# Point mutations in a minibinder against UreF

The starting design was an 86-residue minibinder, modelled with two helices lying against the urease accessory protein UreF from Bacillota. All structures and binding effects below are a prediction model's presumably reasonable estimates, not measurements.

Target sequence: MDNYVLNLLQLCDSTFPTGAFSHSFGLETYIQDGIIFNKETFSKWNKAYIKEQLVYSDGLACRLAYEALENNDMDTIWMLDGMLRAQILARESREGSRIIGERLLTLGNQLYPSSRLTSYVDRIAKGVSYGHPAIAFALISHSLSIPKNTTVMSYLFSSNANLVQNAVRGIPLGQTQGQQLIKESQDFIADAWNLIETLTEDDFGITASGIEISQMRHEVLHIRIFMS

Starting binder sequence: SNRERRRELYYKVSMKLVAANQAFARIVAAAYQEAVETGTEEAKARYRETLSDYLDASEHQKEMLEVLYKKSGDERILDLLKKYFL

On binder helix 1, Arg5 formed salt bridges with target Asp73 and Glu201, Lys12 paired with target Asp202, and Lys16 hydrogen-bonded to the target backbone. Binder Leu9, Tyr10, Val13 and Leu17 covered a nonpolar target patch including Met79, Met83 and Ala86. Helix 2 lay against target Ala86, Leu89, Arg91 and Arg94.

Each step made one binder mutation in the baseline, the best design so far. Only mutations that improved on it were carried forward.

## Ile27Ala

Ile27, on helix 1, rested against target Arg217 and Leu221. Owing to Ile27Ala, the complex was predicted to weaken. The binder could no longer be placed reliably, perhaps because a methyl group offered too little nonpolar surface.

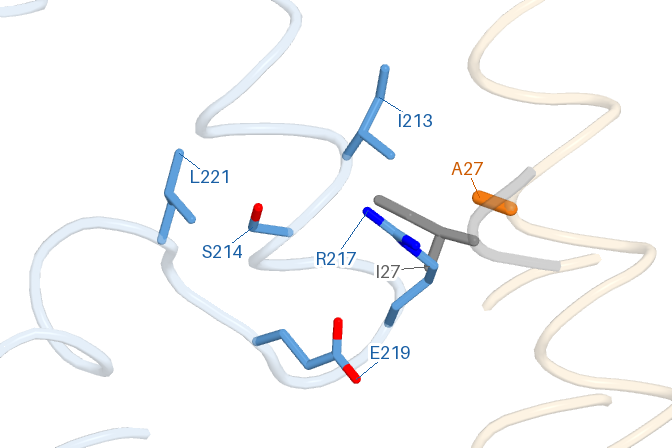
Ile27Ala near target Arg217 and Leu221, with the old side chain gray, the new one orange and target residues blue. In every panel, a dashed line is a polar contact in that particular model; the text follows the consensus of the predictions, so the two can differ.

## Ile27Lys

The same isoleucine was next replaced with lysine. With Ile27Lys in place, predicted engagement of the target was worse than for the baseline. The binding position was again uncertain. Both results suggested a need for hydrophobic bulk, and target Arg217 may also have repelled the lysine.

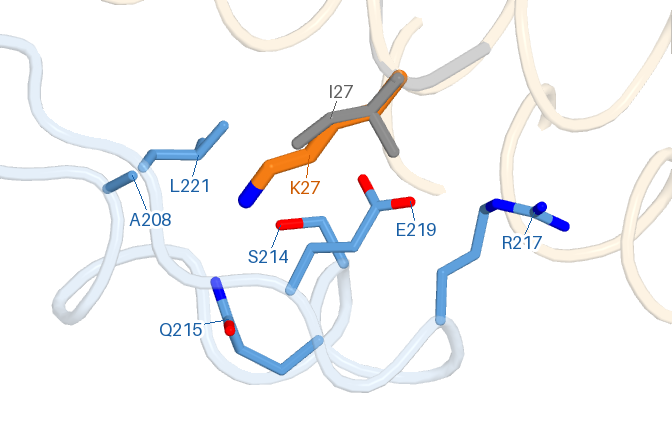
Ile27Lys laid onto the earlier design's pose, near target Arg217, Glu219 and Leu221.

## Arg46Leu

Arg46, on helix 2, had no consistent contact with the target. The Arg46Leu variant's predicted affinity was about the same as the baseline's. Leucine met target Met216 and Arg217 in a different binding pose, but these contacts brought no clear advantage.

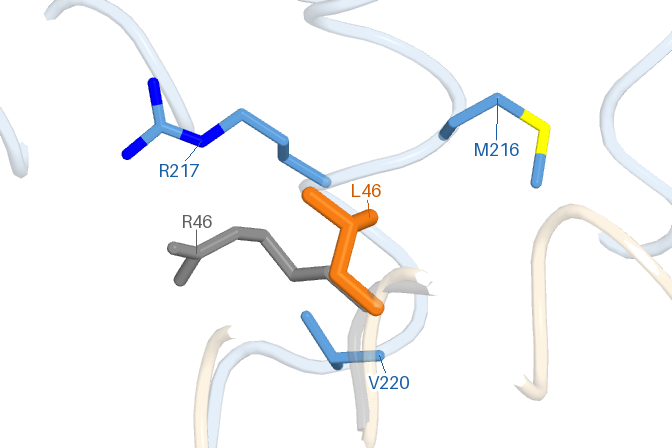
Arg46Leu, with the old binder laid onto the new pose, near target Met216, Arg217 and Val220.

## Ala20Ile

Ala20, on helix 1, only grazed target Leu89 and Ile206. Owing to Ala20Ile, the modelled complex weakened. No dependable arrangement emerged, possibly because the branched side chain needed more room than the site allowed.

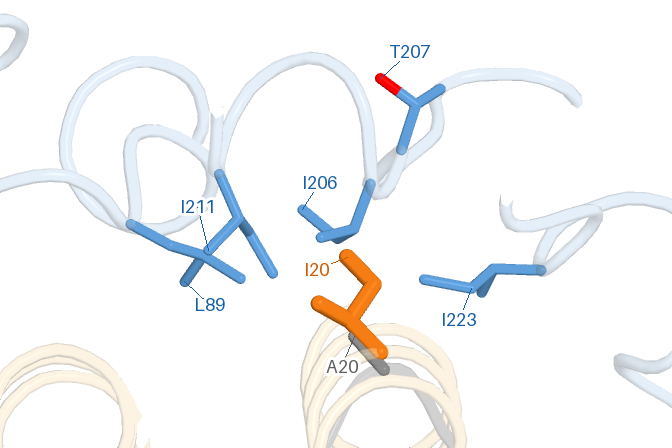
Ala20Ile laid onto the earlier design's pose, near target Leu89 and Ile206.

## Ala31Glu

Ala31, further along helix 1, lacked a regular target partner. With Ala31Glu in place, the target was predicted to be engaged less well than by the baseline. Placement became uncertain, and the contacts did not explain the loss.

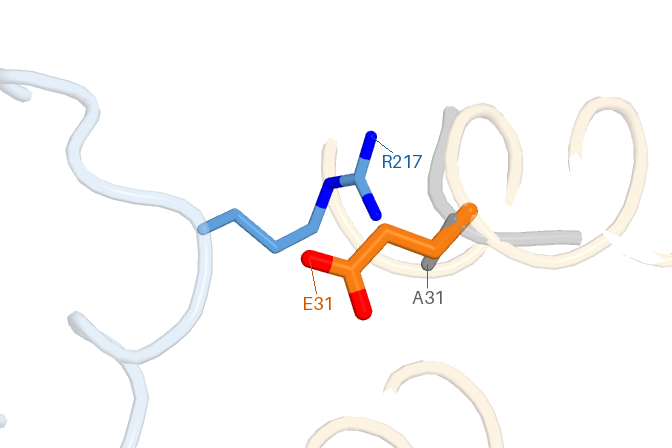
Ala31Glu laid onto the earlier design's pose, near target Arg217.

## Asp56Leu

Asp56, on helix 2, lay against target Arg91 and formed a salt bridge with it. The Asp56Leu variant's predicted affinity decreased sharply, and its binding mode was unresolved. Leucine cannot pair with arginine, so the likely cause was the loss of a negative charge facing a basic patch.

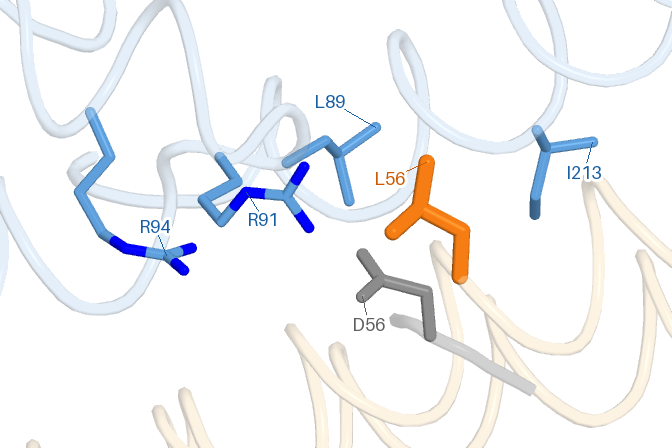
Asp56Leu near target Leu89, Arg91 and Arg94.

## Ala20Gly

This step removed the methyl group with which Ala20 brushed target Leu89 and Ile206. Owing to Ala20Gly, the complex was expected to weaken, and no trustworthy pose was found. Glycine may have destabilized the helix. Together with the isoleucine result, this suggested a site suited to a small, helix-favoring residue.

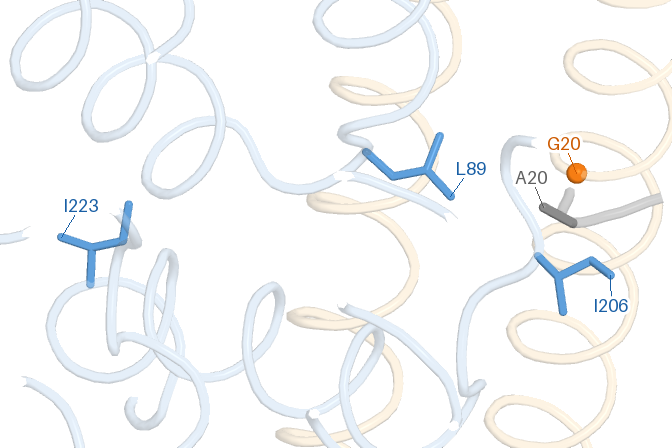
Ala20Gly near target Leu89, Ile206 and Ile223.

## Arg6Lys

Arg6, early in helix 1, leaned on target Met79. With Arg6Lys in place, computed engagement fell below the baseline's, and the binder's position was in doubt. The charge was unchanged, so side-chain shape may have mattered, although the contacts gave no firm explanation.

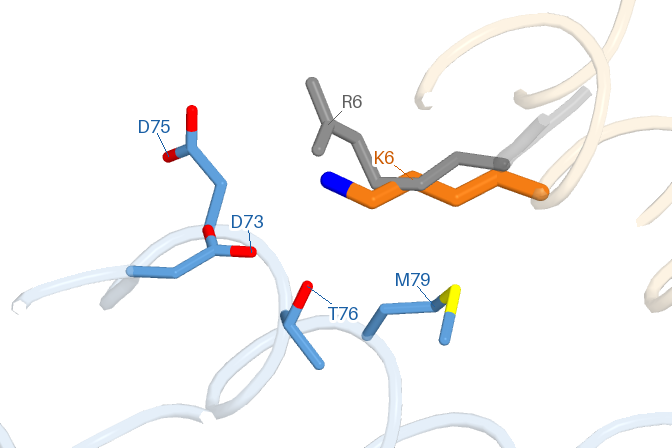
Arg6Lys near target Asp73, Asp75, Thr76 and Met79.

## Val13Phe

Val13, on helix 1, contacted target Met83. The Val13Phe variant's predicted affinity increased greatly, and it became the baseline. The ring kept the Met83 contact and also reached target Gln87, Phe204 and Gly205, while a shift in pose brought binder Ala57 against target Leu89. Phenylalanine probably filled a largely nonpolar space that valine was too short to occupy.

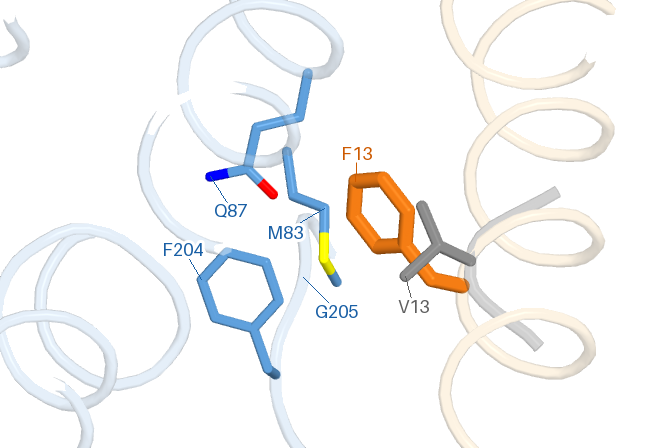
Val13Phe near target Met83, Gln87, Phe204 and Gly205.

## Phe13His

Phe13 now spanned target Met83, Gln87, Phe204 and Gly205. Owing to Phe13His, the modelled complex weakened greatly. Histidine retained only Met83 and Phe204. A ring alone was apparently insufficient, as this smaller, more polar one would be costlier to bury.

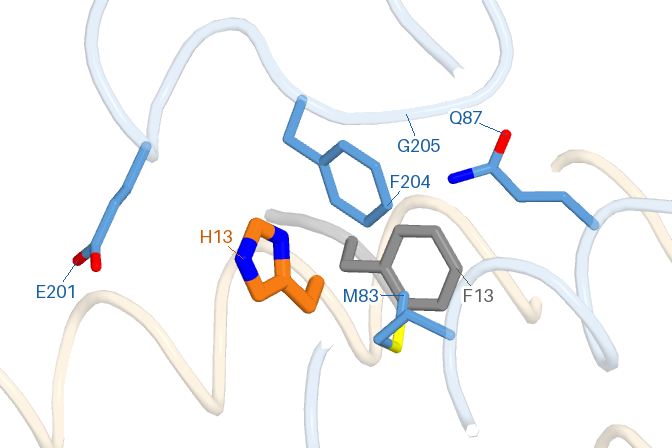
Phe13His near target Met83, Gln87, Phe204 and Gly205.

## Phe13Leu

Leucine was then substituted for the same phenylalanine. With Phe13Leu in place, predicted engagement was worse than for the baseline. Leucine reached only target Met83, and the pose shifted, bringing binder Glu34 near the like-charged target Glu219. The loss was smaller than with histidine, suggesting that both hydrophobicity and reach mattered.

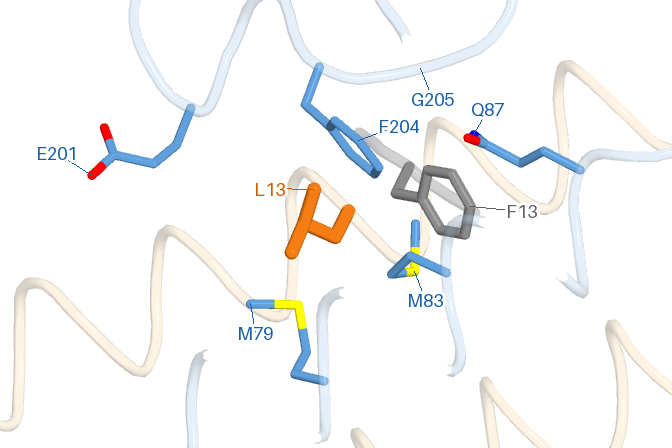
Phe13Leu near target Met83, Gln87 and Phe204.

## Arg46Gly

In this baseline, Arg46 made glancing contact with target Val220. The Arg46Gly variant's predicted affinity was roughly maintained, and arginine stayed. Glycine had no persistent partner, while a shift settled binder Asp56 against target Arg91. As with leucine, position 46 appeared to matter little.

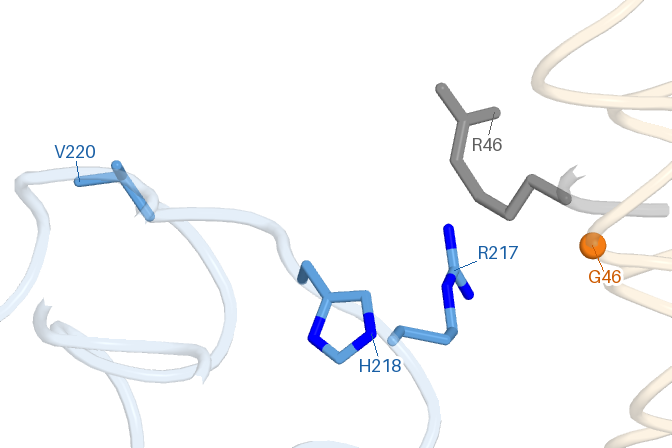
Arg46Gly near target Arg217, His218 and Val220.

## Gln61Arg

Gln61, on helix 2, lightly touched target Ala86 and Leu89. Owing to Gln61Arg, the complex was predicted to weaken. Arginine only skimmed target Leu89 and Glu212. In the shifted pose, binder Arg5 gained bonds to target Asp73 and Thr76, and binder Arg6 met target Asp75, so the contacts did not readily account for the loss.

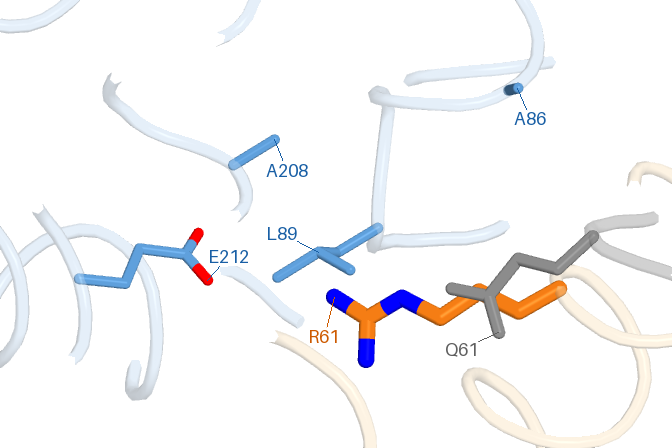
Gln61Arg near target Ala86, Leu89 and Glu212.

## Leu9Lys

Leu9, on helix 1, sat against target Met83 and Glu201. With Leu9Lys in place, modelled engagement about matched the baseline's, and leucine was retained. Lysine formed a salt bridge with Glu201 but left Met83. As the pose moved, binder Ile27 reached target Met216 and binder Phe13 lost target Gln87. The gains and losses plausibly cancelled.

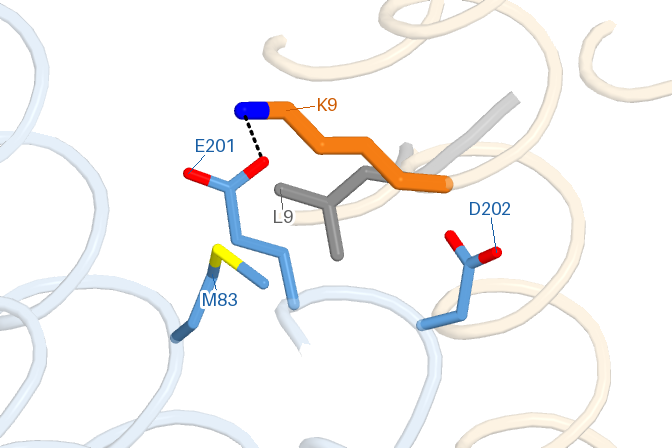
Leu9Lys near target Met83, Glu201 and Asp202.

## Glu49Gln

Glu49, on helix 2, made no sustained target contact. The Glu49Gln variant's predicted affinity increased, making Val13Phe+Glu49Gln the baseline. Glutamine had no steady partner either, but the pose adjusted so that binder Asp56 rested against target Arg91. Removing a negative charge may have helped indirectly, since no contact at position 49 explained the gain.

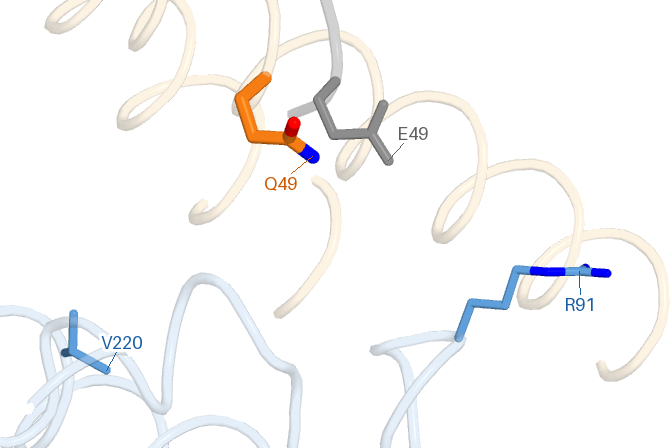
Glu49Gln near target Arg91 and Val220.

## Arg6Met

Arg6 now hydrogen-bonded to target Thr76 and lay against Met79. After Arg6Met, the complex was predicted to stay about as strong as before, and the mutation was not kept. Methionine lost the hydrogen bond but contacted target Asp75 and Met79. The binder shifted, its Arg5 bonding to target Asp73 and Thr76, its Met64 reaching target Tyr130 and its Ala20 leaving target Ile206. Given the lysine result, packing seemed more important here than positive charge.

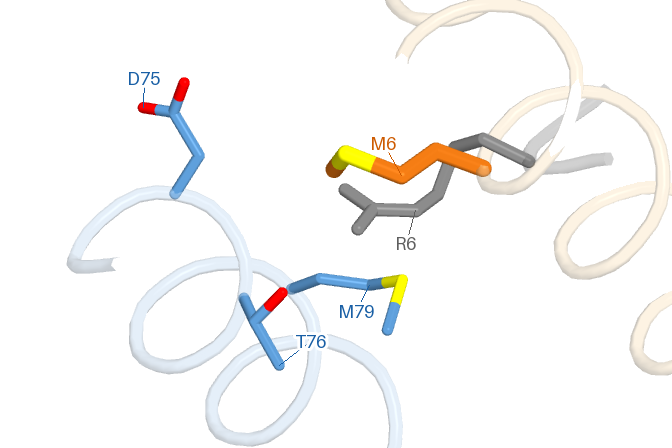
Arg6Met near target Asp75, Thr76 and Met79.

## Leu68Phe

Leu68, on helix 2, had no lasting contact with the target. With Leu68Phe in place, the target was predicted to be engaged better than by the baseline, and the mutation was kept. The ring lay over target Gly82, Met83 and Ala86, where the small glycine and alanine probably left room for a broad, flat side chain.

The pose also shifted. Binder Arg5 gained contacts with target Asp73, Thr76 and Glu201, while binder Arg6, Phe13 and Ala20 lost theirs with target Thr76, Gln87 and Ile206, respectively.

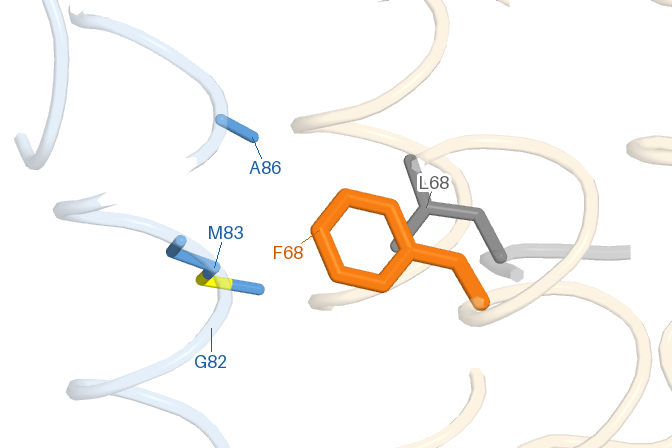
Leu68Phe near target Gly82, Met83 and Ala86.

## Val13Phe+Glu49Gln+Leu68Phe

The best design overall carried these three mutations. It was predicted to bind far better than the starting design, and its interface was modelled with confidence.

Final binder sequence: SNRERRRELYYKFSMKLVAANQAFARIVAAAYQEAVETGTEEAKARYRQTLSDYLDASEHQKEMLEVFYKKSGDERILDLLKKYFL

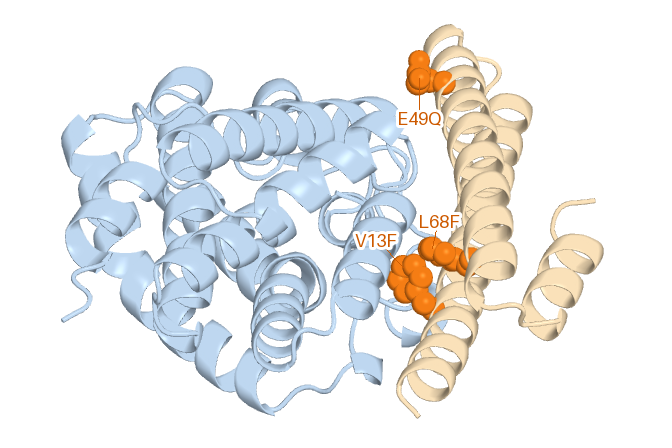
The whole final complex, with the target pale blue, the binder pale orange and the side chains of Val13Phe+Glu49Gln+Leu68Phe as orange spheres.

Against UreF, the predictions favored a hydrophobic center around target Met83 and Ala86. Phenylalanine at binder position 13, reaching target Phe204, gave the largest gain, and another at position 68 extended the coverage to target Gly82. Binder Leu9, Tyr10, Leu17 and Met64 completed this surface.

Around the center, they favored complementary polar groups, above all binder Asp56 facing target Arg91 and Arg94. Binder Arg5 and Lys12 paired with acidic target residues, and binder Lys16 and His60 bonded to the target backbone, although these four were never varied. Elsewhere on the binder, the preferred residues were alanine at 20, isoleucine at 27 and glutamine over glutamate at 49. Position 46 tolerated change, as did position 6 with methionine and position 9 with lysine.

The predictions argued most strongly against removing the acid at 56 or placing histidine at 13. They also disfavored smaller aliphatic residues at 13, isoleucine or glycine at 20, alanine or lysine at 27, lysine at 6, glutamate at 31 and arginine at 61.